The target is a phage tail protein from Gammaproteobacteria. Its site is an exposed strand with neighbouring loops and part of a helix, and the binder is a 125-residue nanobody. All structures and outcomes here are computed predictions, with no experimental test behind them.

Target sequence: MEINKQVRNQVIADLDAALVDGEGQPLIAAYFSGRGEPVTASDDGETGYLEVPAISVYMLDGESTGQDFDEEEWSSVLAVEIMDLATNQLDDDLDSFSEKVRGVIDRNYGANGLLSLCNRAGFSYVREEGAPWGSLVLTFSIEYTEEV

Starting nanobody: EVQLVESGGGLVQPGGSLRLSCAASRFLSSFYSLYWVRQAPGKGLEWVSEIEVSSGSTKYPDSVKGRFTISRDNAKNTLYLQMNSLRPEDTAVYYCAALEEVGRHGGRSKYTWYRGQGTLVTVSS

A model of the two together, with the target as the first chain:
């Protein structure tokens, strides 16, 4: 859905602009619109690259909450997945980034007018078996209008 | 180039022990972390041990905790996996792996991951 792509891209733009250090340098190595992983492998599988921290922005579920002649209203779950190197400090590092993300995507967050509602919904820590990275998924209940 | 060469795999009965070795072409101290991972037939890769180089801290999943021990000999550039109380479900190709930090800018880090060719461990009566 084009509106969902616009929402994801606006969220990424707002995160990229805000998640900078004291020198104005980016804190996040890579952003993915939709589900993504921060790792690539060579053709032979004996080498690969990992760039962290990384953020993936995607939708889980959505339902229509209203229809008009030229508009449709949506209620969806937005996911912001923070990925970092699976060290002894993984959860602490993920928690620190989560506070920064939640500072950008607060209860007044509108995604430059795309969203009419954004509420914090939940979180989940994920450690992929065999992967050198883990993640924290933040979920938000969002509402928005699609023009038809 | 980084080369990792595993050895010490073989056939062992349940309850037995094996020690795997991994010879590295570079000082082990140059890596960020060192790993043993395994791939059972028809499955994906599973992490089975890690040693963080700077701290010496070791980690194991519950499936092998208390049975497997990762260690290293920096003078020989060799990583070890001691496997005790082996079970049929430990049957897999075991790989040595290493993570090298190759770039850092601000809070962002880039790593190269290396893996050896593997050594087969079969646990069967």
């Amino acid at each position: 859905m084009e509106i969902n792509k616009q929402v994801r891209n606006q969220v990424i733009a707002d995160l990229d602009a805000a998640l900078v250090d004291g020198e104005g340098q980016p804190l996040i190595a890579a952003y993915f619109s939709g589900r993504g992983e921060p790792v690539t492998a060579s053709d032979d599988g004996e080498t690969g690259y990992l760039e962290v921290p990384a953020i993936s922005v995607y939708m889980l579920d959505g339902e229509s909450t209203g229809q008009d002649f030229d508009e449709e209203e949506w209620s969806s779950v937005l996911a912001v997945e923070i990925m970092d190197l699976a060290t002894n400090q993984l959860d602490d590092d993920l928690d620190s980034f989560s506070e920064k993300v939640r500072g950008v995507i607060d209860r007044n967050y509108g995604a430059n007018g795309l969203l009419s509602l954004c509420n914090r919904a939940g979180f989940s820590y994920v450690r992929e078996e065999g992967a050198p990275w883990g993640s924290l998924v933040l979920t938000f209940s969002i509402e928005y209008t699609e023009e038809v | 180039e980084v080369q990792l060469v595993e050895s010490g795999g073989g056939l062992v009965q349940p309850g037995g022990s094996l020690r795997l070795s991994c010879a590295a072409s570079r000082f082990l101290s140059s890596f960020y972390s060192l790993y043993w991972v395994r791939q059972a037939p028809g499955k994906g890769l599973e992490w089975v041990s890690e040693i963080e180089v700077s701290s010496g801290s070791t980690k194991y999943p519950d499936s092998v905790k208390g049975r497997f021990t990762i260690s290293r000999d920096n003078a020989k550039n060799t990583l070890y996996l001691q496997m005790n109380s082996l079970r049929p479900e430990d049957t897999a190709v075991y790989y040595c792996a290493a993570l090298e930090e190759v770039g850092r800018h601000g809070g962002r880090s880039k790593y190269t991951w290396y893996r050896g060719q593997g050594t087969l461990v079969t646990v069967s009566s």

Numbering runs sequentially along each chain, not by an antibody scheme. At the start, the binder's CDR3 lies along the target strand: binder Ser109, Tyr111, Trp113 and framework Arg115 make backbone hydrogen bonds with target Val52, Leu50, Gly48 and Glu46, respectively. Each candidate is compared with the parent sequence, the best design so far.

The first candidate is Y111L/W113Y. Binder Tyr111 rests against target Leu50, Val52 and Leu85, and Trp113 covers target Gly48. The predicted binding outlook is negative. No reliable complex emerges. Backbone pairing needs no particular side chain, so lost packing is a plausible cause, at either position.

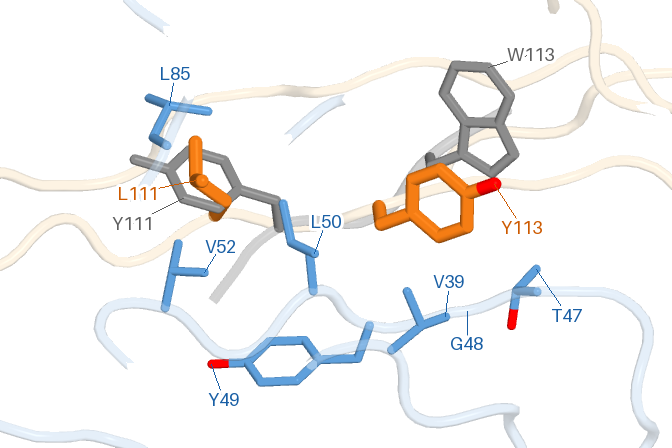
Y111L/W113Y beside target Gly48, Leu50, Val52 and Leu85, with old side chains gray, new ones orange and target residues blue. Only one of the repeated predictions is pictured each time, with dashes for its possible hydrogen bonds; the description keeps to bonds found in a majority of the models.

In S57T/K110R, the CDR2 serine being replaced hydrogen-bonds to target Asn88, and the lysine lies against target Tyr49 and Glu51. This candidate is predicted to bind more loosely. Its placement is uncertain, so contacts cannot explain why two conservative mutations fare poorly.

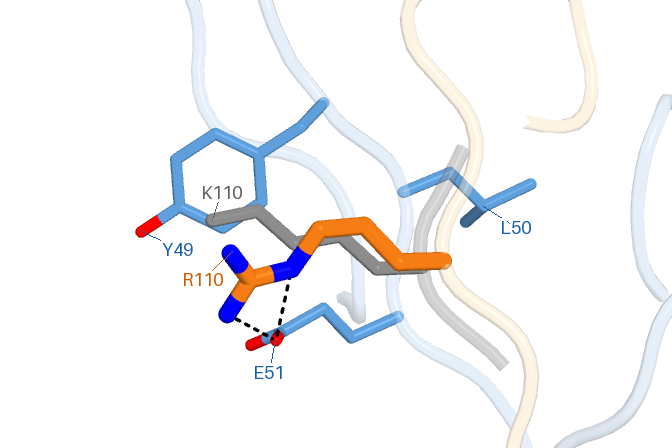
K110R beside target Tyr49, Leu50 and Glu51.

Y35L/K110R pairs the same lysine mutation with one at CDR1 Tyr35, which has no consistent target contact. The expected effect on affinity is detrimental. Again the binding mode is unresolved. Arginine may fit less well than lysine beside target Tyr49 and Glu51, though it is not tested alone.

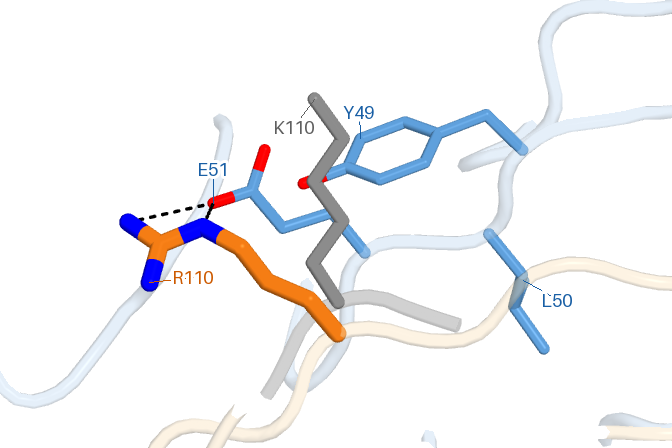
K110R with target Tyr49 through Glu51.

H105N/R108Y changes two CDR3 residues. His105 hydrogen-bonds to target Gln25, while Arg108 bonds to the backbone of target Pro26 and lies along that loop through Ala29. Binding is predicted to suffer. The model cannot place the candidate confidently, perhaps because tyrosine lacks arginine's flexible reach to the loop backbone.

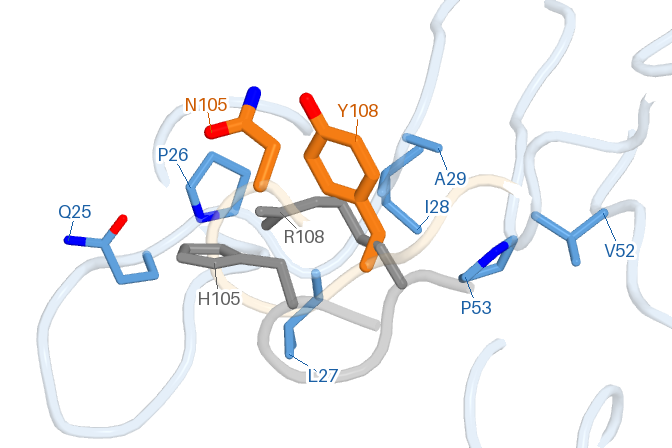
H105N/R108Y at the target loop from Gln25 to Ala29.

Y35F/G106I removes the hydroxyl from binder Tyr35, which has no steady partner, and enlarges Gly106, which grazes target Asp21. Looser binding is predicted. There is no dependable complex to inspect, but CDR3 may need glycine's small size or backbone freedom here.

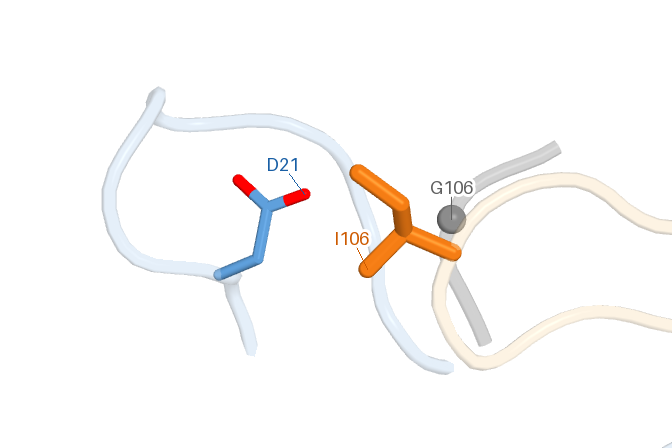
G106I near target Asp21.

G107F/T112I alters two lightly engaged CDR3 residues: Gly107 brushes target Leu27, Val52 and Pro53, and Thr112 brushes target Gly48 and Tyr49. The computed effect on affinity is beneficial, and both mutations enter the parent sequence. Phe107 packs against target Leu27 and Phe97, while Ile112 only skims target Gly48. Covering that hydrophobic patch is the likeliest explanation, although the two mutations are not separated.

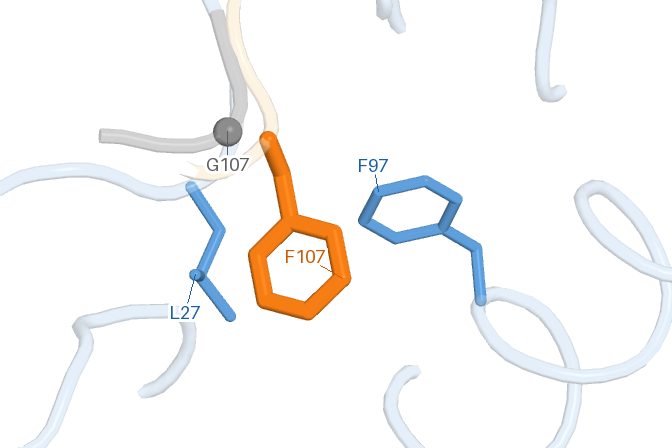
G107F with target Leu27 and Phe97.

K110R/W113F replaces the lysine now resting on target Glu51 and the tryptophan over target Gly48. The predicted outlook is strongly negative. No clear docking results. K110R has now fared poorly with three different partners, which adds to the suspicion against it without clearing Phe113.

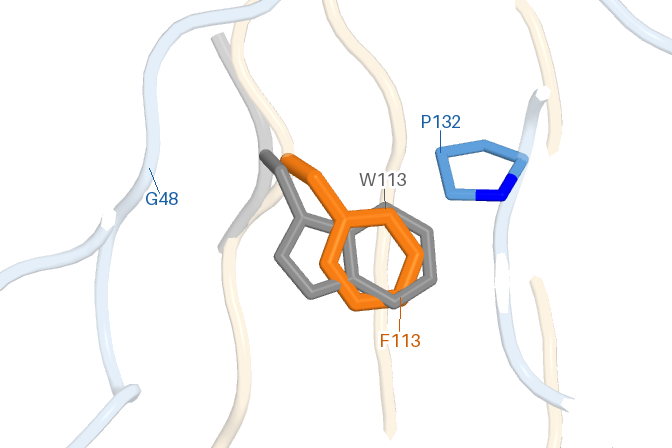
W113F laid onto the earlier design's pose, near target Gly48 and Pro132.

R108W/Y114H exchanges the arginine along target Pro26 to Ala29 and the tyrosine against target Thr47. This candidate is expected to bind much more loosely. Its position is unresolved. A rigid indole probably cannot reproduce arginine's loop contacts, and histidine may also give up packing.

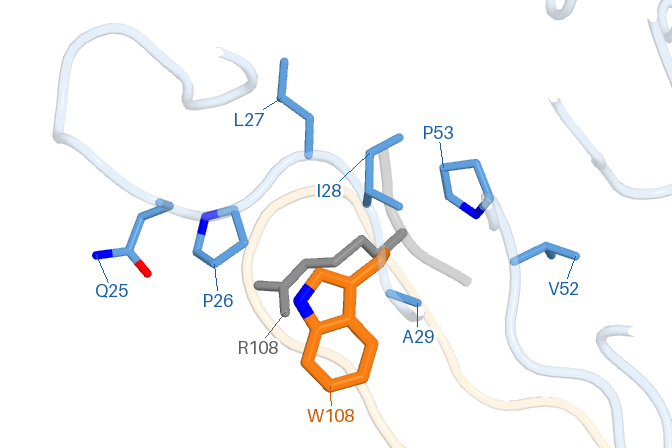
R108W beside target Gln25 to Ala29, Val52 and Pro53.

S29F/W113I changes CDR1 Ser29, which makes no lasting contact, and Trp113, which both packs and pairs with target Gly48. The modelled effect on affinity is favorable, and both mutations are kept. Ile113 retains the backbone bond and touches target Val39, Gly48, Tyr49 and Leu50, while Phe29 finds no steady partner. Isoleucine favors strands and plausibly fits this surface better than a ring. Elsewhere, binder Glu50 meets target Gly130, binder Tyr32 leaves target Leu85, and binder Glu46 no longer sits near the like-charged target Glu129.

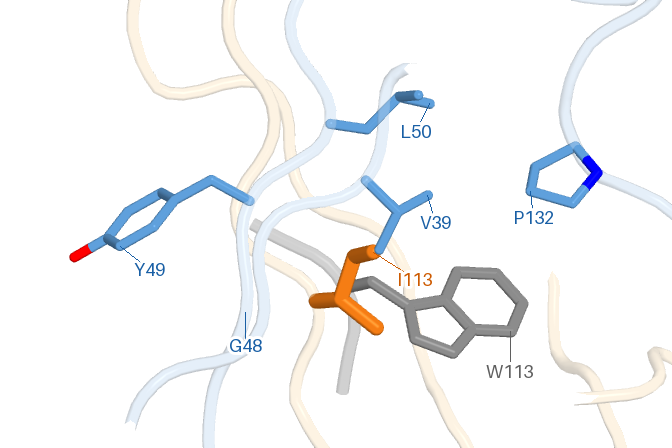
W113I among target Val39, Gly48, Tyr49, Leu50 and Pro132.

R108Y/Y111L replaces the arginine bonded to target Pro26 and the tyrosine against target Leu50 and Leu85. The computed binding outlook is very poor. No trustworthy complex forms in the model, consistent with disturbing two anchors at once.

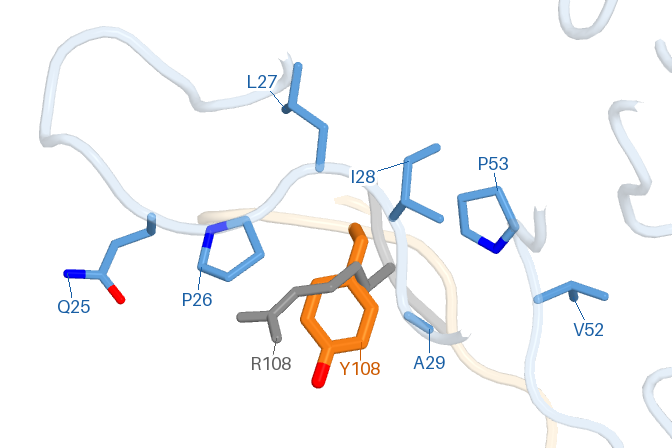
R108Y beside target Gln25 to Ala29, Val52 and Pro53.

L99W/S109F enlarges CDR3 Leu99, now touching target Leu50, and Ser109, whose backbone pairs with target Val52. Much weaker binding is predicted. The binder's placement is uncertain, and either ring might crowd the paired strands.

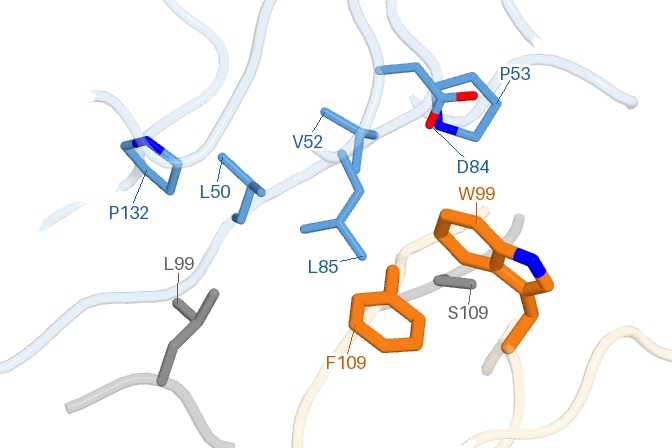
L99W/S109F near target Leu50, Val52, Pro53 and Leu85.

H105T/S109W changes the histidine that now only grazes target Gln25, along with the serine paired with target Val52. The expected effect on affinity is severely detrimental. Without a reliable structure the cause is unclear, though bulk at 109 is shared with the previous candidate.

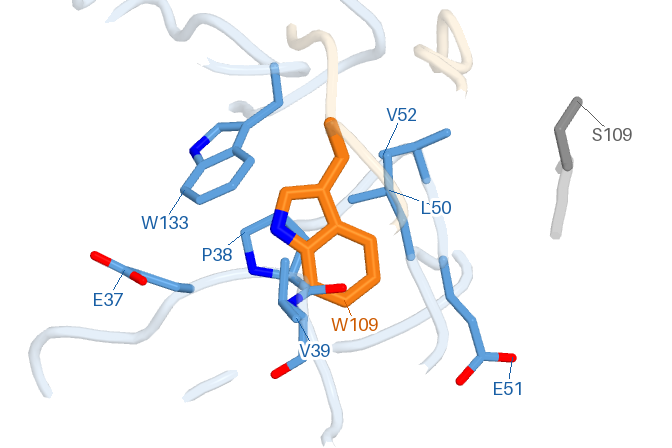
S109W laid onto the earlier design's pose, near target Val39, Leu50, Val52 and Trp133.

S33A/E101L mutates CDR1 Ser33 and CDR3 Glu101, neither in steady contact with the target. The predicted outlook is positive, and both join the parent sequence. The new residues make no steady contact either, so the interface does not explain the gain. Removing a negative charge may help against this acidic target, or the loops may settle differently.

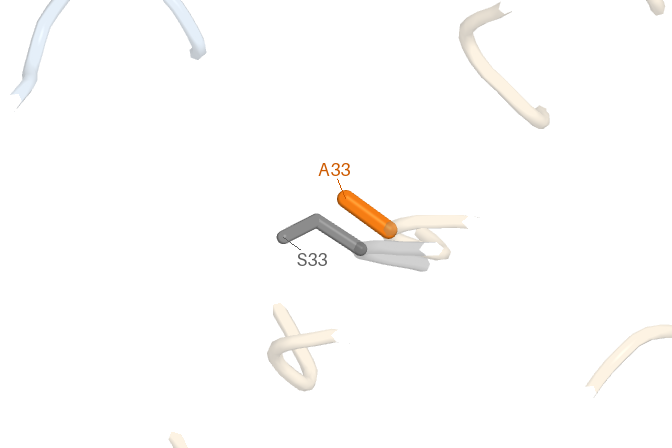
S33A, with no target residue close enough to be drawn.

S109W/I113M replaces the serine paired with target Val52 and the isoleucine against target Val39 and Gly48 to Leu50. This candidate is predicted to bind far more loosely. Both backbone bonds survive, Trp109 packs against target Val52, and binder Leu99 reaches target Pro132. Met113, however, touches only target Gly48. Its lost packing may outweigh the additions, and tryptophan may carry its own cost.

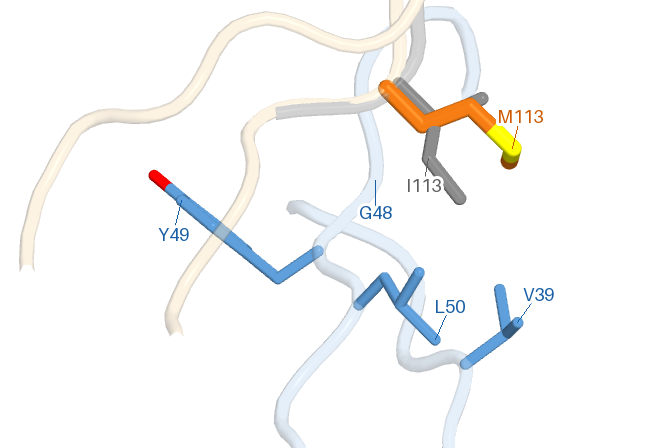
I113M with target Val39, Gly48, Tyr49 and Leu50.

R108F/I112S changes the arginine along target Pro26 to Ala29 and the isoleucine that now rests on target Tyr49. The modelled effect on affinity is unfavorable. Phe108 loses the hydrogen bond and keeps only target Ala29, while Ser112 scarcely reaches target Gly48 and Tyr49. Binder Phe107 trades target Phe97 for Asp21, and Ile113 loses packing with target Gly48 and Tyr49. New contacts from binder Tyr32 and Leu99 to target Leu85 and Leu50 apparently do not compensate.

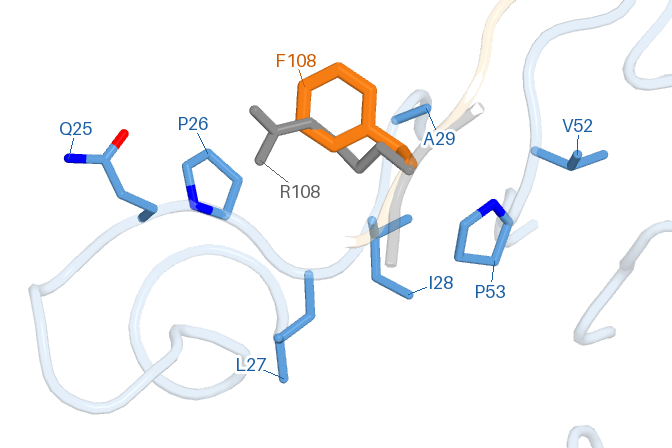
R108F beside target Gln25 to Ala29, Val52 and Pro53.

S30D/V102I alters CDR1 Ser30 and CDR3 Val102, both without a consistent target partner. Binding is predicted to improve, and both mutations carry forward. Ile102 reaches target Tyr49, plausibly through its extra carbon, while Asp30 stays unengaged. Binder Lys110 gains a salt bridge to target Glu51, and binder Tyr32 and Leu99 meet target Leu85 and Leu50. Ile113 gives up packing with target Gly48 and Tyr49, so the gain may reflect a broader adjustment.

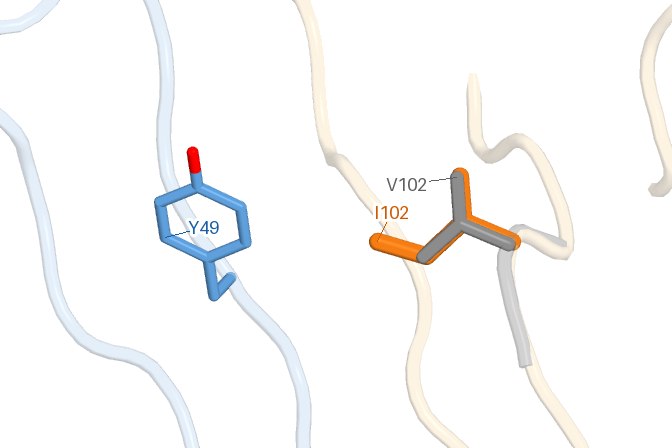
V102I beside target Tyr49.

R108K/Y111T shortens the arginine bonded to target Pro26 and the tyrosine against target Leu50 and Leu85. Far looser binding is expected. The complex is unresolved, but keeping the charge at 108 and a hydroxyl at 111 appears insufficient.

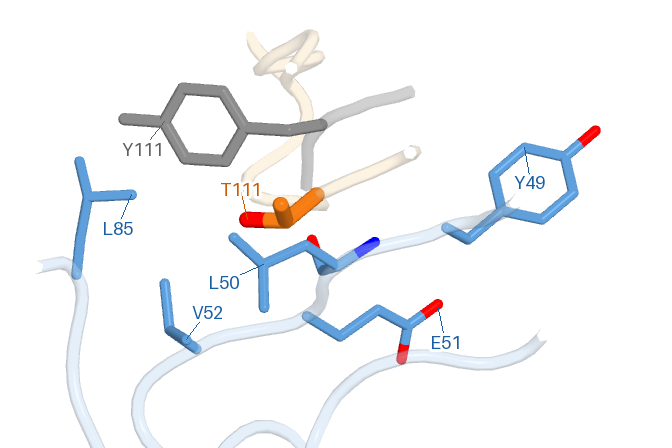
Y111T laid onto the earlier design's pose, near target Leu50, Val52 and Leu85.

The best design overall carries S29F/S30D/S33A/E101L/V102I/G107F/T112I/W113I. It has a confidently modelled interface and is predicted to bind far better than the start.

Final sequence: EVQLVESGGGLVQPGGSLRLSCAASRFLFDFYALYWVRQAPGKGLEWVSEIEVSSGSTKYPDSVKGRFTISRDNAKNTLYLQMNSLRPEDTAVYYCAALELIGRHGFRSKYIIYRGQGTLVTVSS

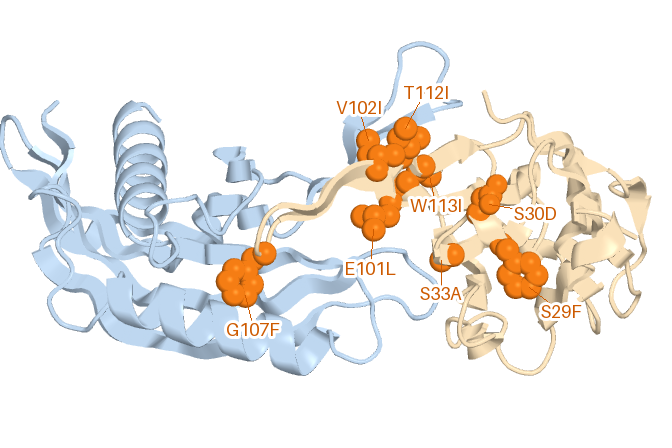
The final complex, with the target pale blue, the binder pale orange and side chains that differ from the start as orange spheres.

Against this target, the predictions favor a binder strand whose positions 109, 111, 113 and 115 pair with the backbone of target Val52, Leu50, Gly48 and Glu46. Around it they favor hydrophobic packing: an aromatic at 107 for target Leu27 and Phe97, tyrosine at 111 for target Leu50 and Leu85, isoleucine at 113 for target Val39 and Leu50, and isoleucines at 102 and 112 for target Tyr49. They also favor keeping binder Arg108 on the target's Pro26 loop and binder Lys110 beside target Glu51.

Because every mutation is tested in a pair, the cautions are inferences. The predictions argue against replacing binder Arg108, shrinking Tyr111, putting a large aromatic at 109, or using arginine at 110 or methionine at 113.